Design review: a minibinder against a BsuBI/PstI family restriction endonuclease

The target is a bacterial type II restriction endonuclease of the BsuBI/PstI family.

Target sequence: DGLFRPSLGVTVDSHGKMPDVVLYDRKRDWLLLCEAVTSHGPVDGKRHQELEKLFRDSKAGLVYVSAFPDRATMRKYLADIAWETEAWAADAPTHLMHFNGERFLGPYG

Starting binder: GDDDDAADALLVIKLSPKLLALSKAVKADNPDEKAVLALFFPDPDSDNPNRRVQYLVVQSKKGPSARKIGTYTDPQ

Here is the predicted structure of the unmutated complex.
């Protein structure tokens, strides 16, 4: 329901759809807003905007993650994943896939 | 006192039961816990920008939590 933690500046309306997982990184002051792609789609463009609006009063920076059971499922939704979000798949749990449309990250060391 | 280790740098605000469907692919380091998500962050205790810490988000009988399970140096 509308549970929240005022010290984080997070307000949850009972009519707004909370993400499946909300994590707070205390040292970086980030809220990680994660959707589990098992019953609903990933963080697509529309969902990205909905979450921005829901958490607009947060002082913390917002990080968006679509979590998939496997990369095969991710493949089905690849075109729907919003730019400026992250994707994670449980069959490759040690890596994030960055949906960043800006430029190359550069050589990997 | 004022000893602030910040033992839980990553707090779990909410964990939907729907994520338990993901737990089979990610092994927790505690048999009484089910891991549902693994995330990597820059190591706050290192001046090396390629140093990462791994957190597992787990569900147990005590509820959801996130714990640090290790560190490694990112290739880039």

Every structure and every effect on binding described here is a computed prediction, not a measurement.

1. The edit L37M changes a leucine in the binder's second strand that rests against target W88. The variant scores level with the starting design, which remains the incumbent. Methionine keeps the W88 contact, while binder V26 loses touch with target A90. A flexible hydrophobic side chain of similar size seems able to stand in for leucine.

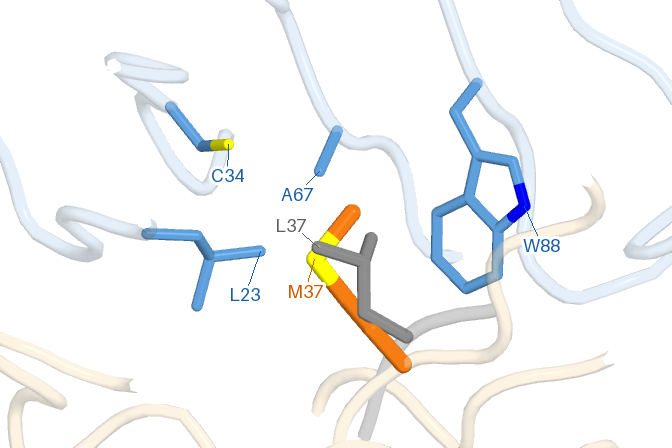
L37M beside target L23, C34, A67 and W88, with the old side chain in gray, the new one in orange and the target's residues in blue. In every panel, a dashed line is a polar contact in that particular model; the text counts only contacts that most of the models share.

2. A38G removes the methyl group from a second-strand alanine that touches target P93 and hydrogen-bonds through its backbone to target W88. Predicted affinity decreases. The variant cannot be placed reliably on the target, but glycine may cost the P93 contact and loosen the backbone that bonds to W88.

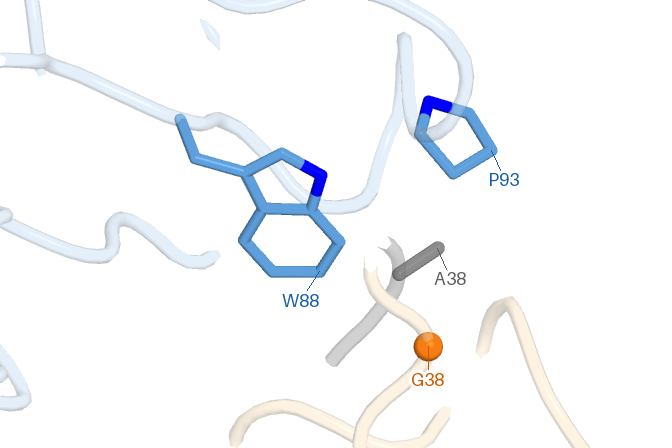
A38G with target W88 and P93.

3. V12I and V26I enlarge two binder valines: V12, in the first strand, lies against target L23, and V26, in a loop, meets target W88 and A90. The pair ranks worse than the incumbent. No dependable bound structure emerges, so crowding is only a guess, and either edit could be responsible.

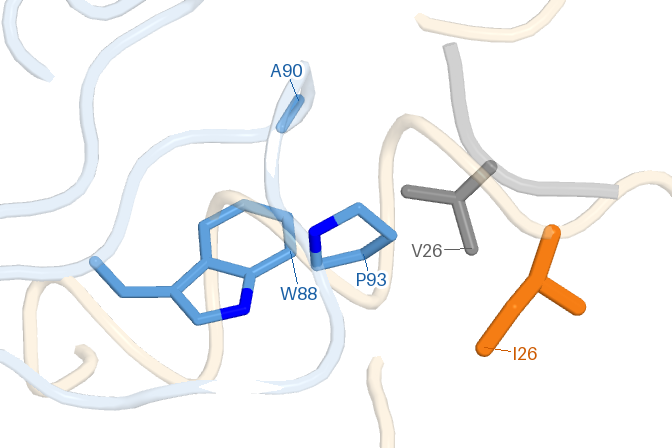
V26I near target W88, A90 and P93, with the variant laid onto the earlier design's pose.

4. L11W replaces a first-strand leucine that pairs backbone to backbone with target Y24 and leans on both Y24 and R26. The edit is predicted to be tolerated, with no gain, so the incumbent stays. The modelled binding geometry is uncertain, leaving open what the tryptophan touches.

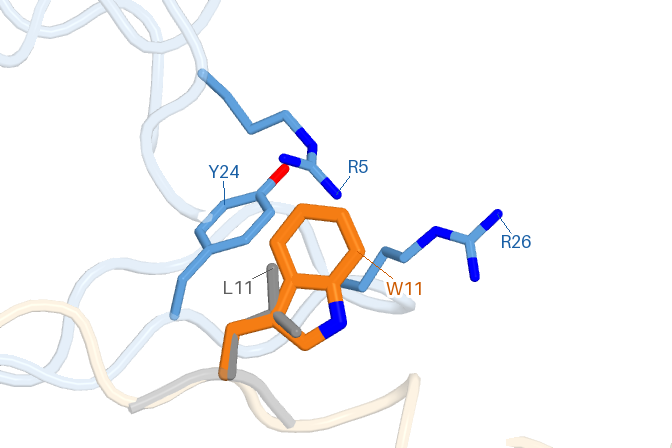
L11W with target R5, Y24 and R26.

5. This step combines A9S, at a loop residue whose backbone bonds to that of target R26, with L37Q, at the leucine against target W88. It scores below the incumbent. There is no trustworthy pose to inspect. A polar amide may suit the hydrophobic surroundings of position 37 less well than leucine or methionine, though the serine's effect cannot be separated out.

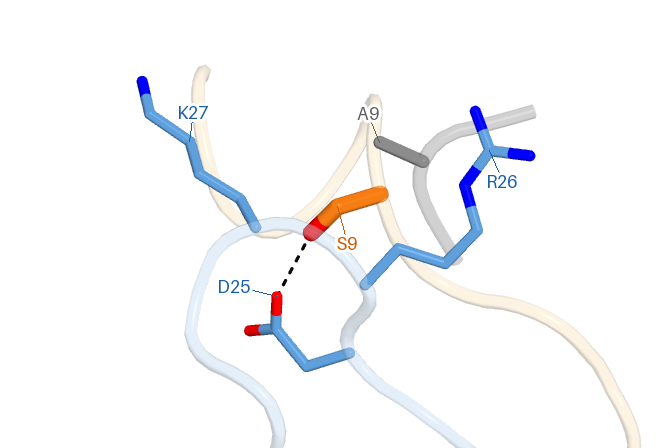
A9S alongside target D25, R26 and K27.

6. A9N and L11E alter the alanine that bonds to the backbone of target R26 and the leucine lying on target Y24 and R26. Predicted affinity increases, and both edits enter the incumbent. The backbone bonds persist. Binder N9 adds hydrogen bonds to target D25 and the backbone of K27, while binder E11 forms salt bridges with target R5 and R26. Matching this charged patch with polar side chains probably helps, although neither edit is tested alone.

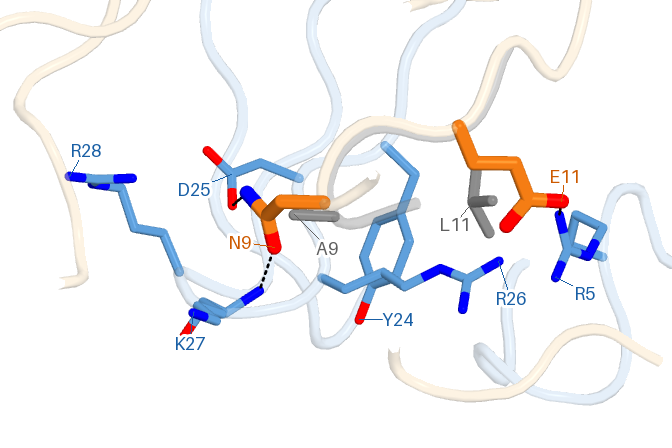
L11E and A9N among target R5, Y24, D25, R26, K27 and R28.

7. P42G replaces a second-strand proline whose backbone bonds to target R28, and D74Q neutralizes a loop residue that only grazes target H95. The ranking is essentially unchanged, and neither edit is kept. Both contacts survive, suggesting that the R28 bond does not need the proline ring. Elsewhere, binder N9 gains a bond to the backbone of target R26, and binder V57 parts from target L23.

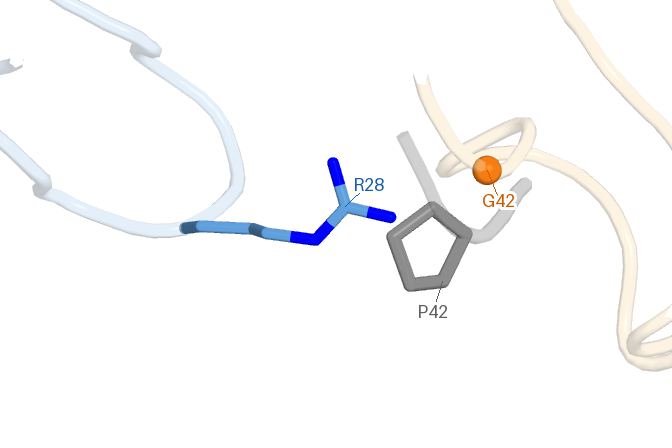
P42G next to target R28.

8. L10A and V12A shorten two first-strand side chains that both contact target L23, with binder L10 also reaching target D25. Together they are predicted to be severely damaging. The complex is no longer modelled with confidence. Stripping the hydrophobic cover from L23 is a likely cause, but each edit's share is unknown.

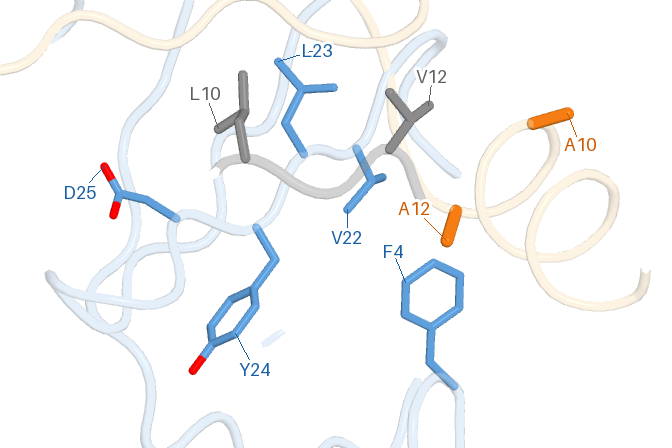
V12A and L10A near target V22, L23, Y24 and D25, with the variant laid onto the earlier design's pose.

9. L15I reshapes a first-strand residue touching target V21, and F40P replaces a second-strand phenylalanine lying on target P93 and T94. The variant scores far above the incumbent and takes its place. Binder I15 still meets V21, while P40 sits against target T94, H95 and L96. Binder L39 now reaches target W88, binder R52 bonds to the backbone of target T94, and binder E11 leans on target R26. Binder L10 and K14 lose their links to target D25 and P19, respectively. The compact proline may let this target loop settle closer, but the isoleucine could contribute too.

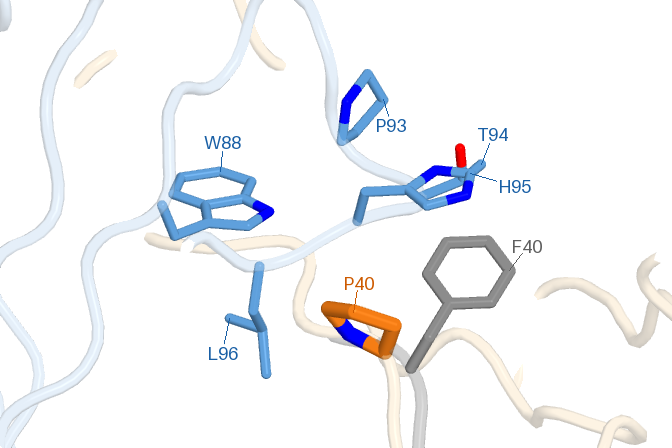
F40P with target W88, P93, T94, H95 and L96.

10. N9R exchanges the loop asparagine that hydrogen-bonds to target D25 and the backbones of R26 and K27. The result ranks worse, so asparagine stays. Arginine forms a salt bridge with D25, but gives up the K27 backbone bond and brings its positive charge near target R28. Those costs appear to outweigh the new ion pair.

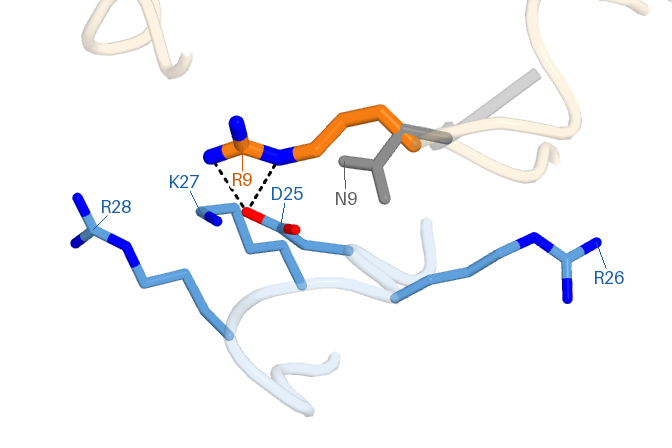
N9R beside target D25, R26, K27 and R28.

11. V57I enlarges a third-strand valine in contact with target L23. Predicted affinity holds steady, and the incumbent stands. Isoleucine meets the same residue, and binder L10 regains target D25; the extra carbon apparently has little to add.

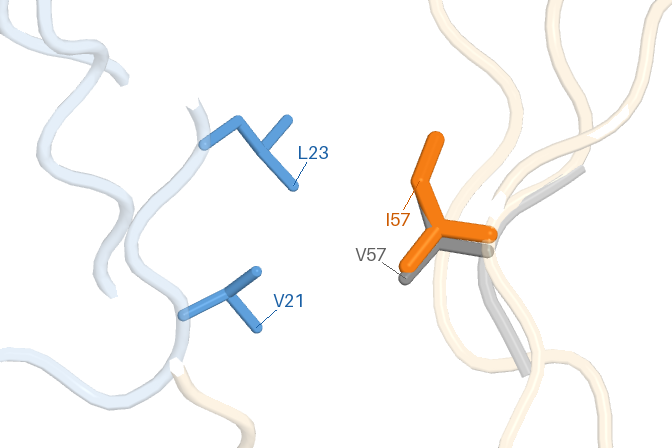
V57I with target V21 and L23.

12. S16R changes a loop serine that touches target D20 and pairs with its backbone, while P40Y changes the proline against target T94, H95 and L96. The combination is predicted to be damaging. Although binder R16 gains a salt bridge with D20, Y40 misses target L96, and binder R52 and Y72 lose contacts with target T94. A bulky ring may fit this loop poorly, in line with step 9, but the arginine cannot be cleared of blame.

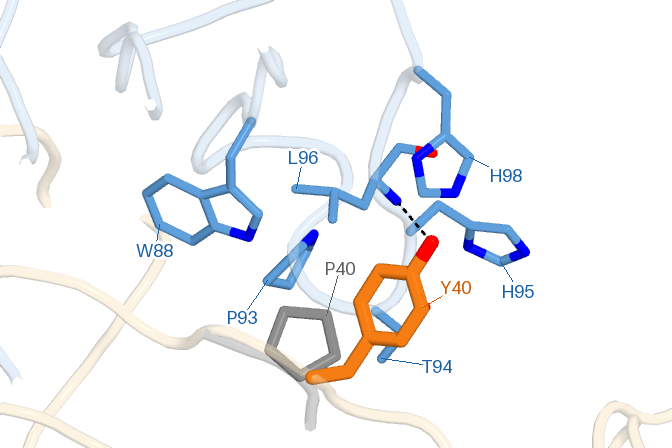
P40Y among target W88, P93, T94, H95, L96 and H98.

13. P44D replaces a loop proline that touches target K27 and bonds to it through the backbone. Y72F removes the hydroxyl from a fourth-strand tyrosine that rests on target T94 and bonds to its backbone. The pair ranks on a par with the incumbent and is not adopted. Binder D44 makes salt bridges with target K27 and R28, and F72 stays against T94, but the old hydrogen bonds go, as does that from binder R52 to T94. Gains and losses may cancel.

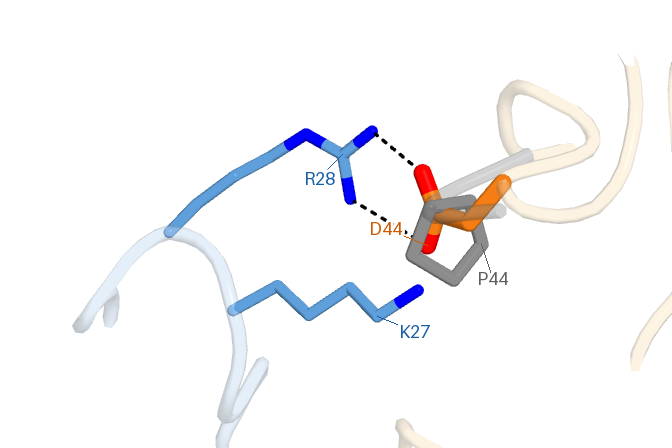
P44D with target K27 and R28.

14. L37Y puts an aromatic ring in place of the leucine that now contacts target V21, C34 and W88. Predicted affinity decreases sharply. Tyrosine keeps V21 and W88 but loses C34. Binder R52 also lets go of target T94, while binder K14 and L19 pick up target P19 and V21, respectively. Since methionine is tolerated in step 1, tyrosine is probably too bulky, rigid or polar for this site.

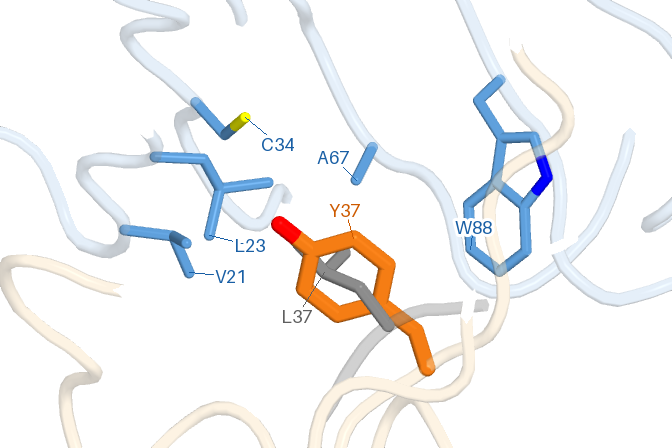
L37Y among target V21, L23, C34, A67 and W88.

15. I13L moves the branch point of a first-strand residue that touches target R5, V22 and Y24 and pairs with the V22 backbone. It scores about the same as the incumbent, which keeps isoleucine. Leucine retains everything except R5, so that contact looks dispensable.

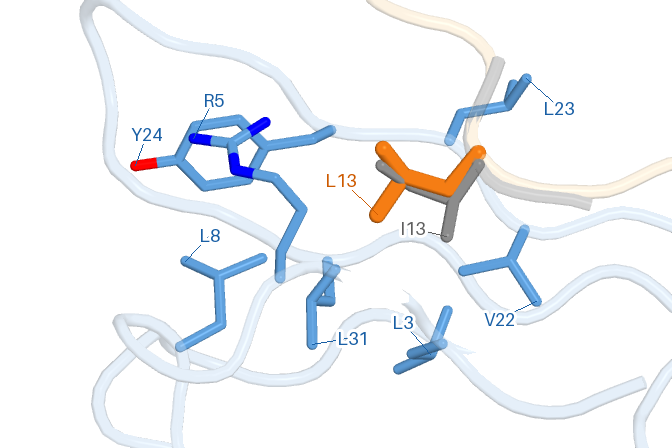
I13L near target R5, L8, V22 and Y24.

16. Y72H swaps the tyrosine that lies against target T94 and hydrogen-bonds to its backbone. The edit is predicted to be neutral and is not carried forward. Histidine touches T94 without the bond, as phenylalanine does in step 13, which suggests that the hydroxyl matters little.

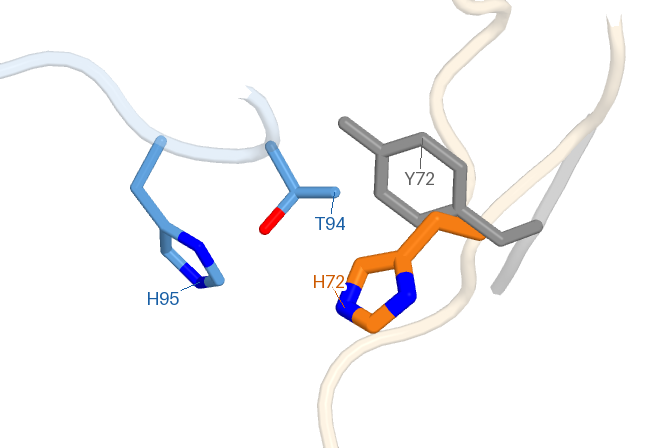
Y72H beside target T94 and H95.

17. I13T and I15K make two first-strand positions polar: binder I13 contacts target R5, V22 and Y24, and binder I15 contacts target V21. This variant ranks worse than the incumbent. Threonine keeps the backbone pairing but trades its side-chain partners for target F4, and lysine only brushes target D20 and V21. The bond from binder R52 to target T94 also disappears. Reduced hydrophobic contact is the likely cause, at either position or both.

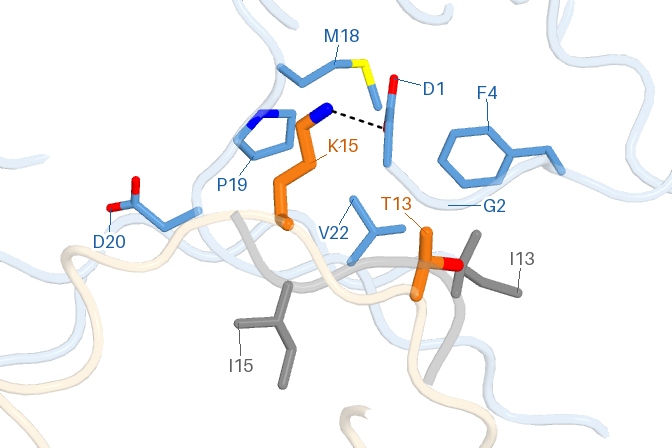
I13T and I15K near target F4, M18, P19, D20 and V22.

18. L19A trims a leucine in the binder's first helix that touches target A36. The edit is predicted to be strongly advantageous and joins the incumbent. Alanine sits against target D20, and binder S16 gains hydrogen bonds to that residue's side chain and backbone. Binder L10 also recovers target D25. The smaller side chain plausibly lets the helix and the loop before it draw closer to D20.

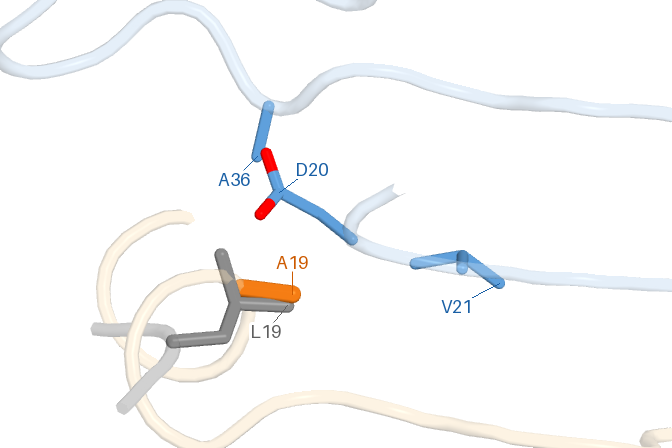
L19A with target D20, V21 and A36.

The best design overall is the one from step 18, carrying A9N, L11E, L15I, L19A and F40P. It ranks far better than the start, and its interface is predicted with confidence.

Final binder: GDDDDAADNLEVIKISPKALALSKAVKADNPDEKAVLALPFPDPDSDNPNRRVQYLVVQSKKGPSARKIGTYTDPQ

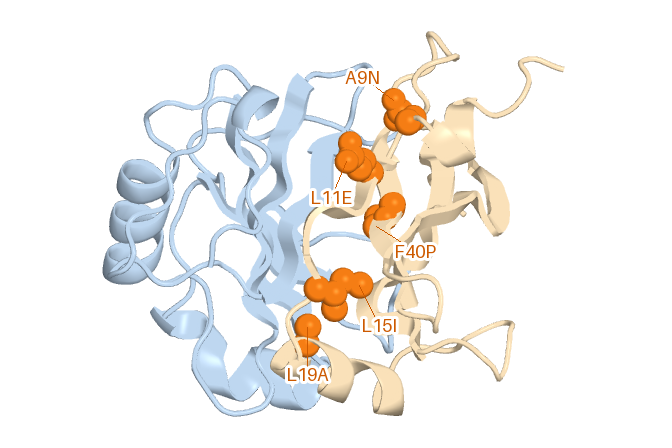
The whole final complex, with the target in pale blue, the binder in pale orange and the side chains that differ from the start as orange spheres.

The predictions favor a binder whose first strand and flanking loops pair, backbone to backbone, with the target stretch from D20 to R26. Along that strand they favor hydrophobic side chains at binder positions 10 and 12 over target L23, isoleucine or leucine at 13, and a hydrophobic residue at 15. Where the target is charged, they prefer binder N9 and E11 together, the asparagine bonding to target D25 and the glutamate bridging target R5 and R26. At the other end, a small residue at binder position 19, with S16 bonding to target D20, gives the clearest gain from a single edit.

On the binder's second strand, the predictions favor leucine or methionine at 37 against target W88, alanine over glycine at 38, and proline at 40 against target T94 to L96, though the proline's support comes from paired edits. The substitutions tried at binder positions 42, 44, 57, 72 and 74 make little difference.

The predictions argue against arginine at binder position 9, tyrosine at 37 and glycine at 38. They also disfavor, as pairs, L10A with V12A, V12I with V26I, A9S with L37Q, S16R with P40Y, and I13T with I15K. An added salt bridge does not by itself ensure higher predicted affinity: this target appears to reward charge only when close packing and existing hydrogen bonds are preserved.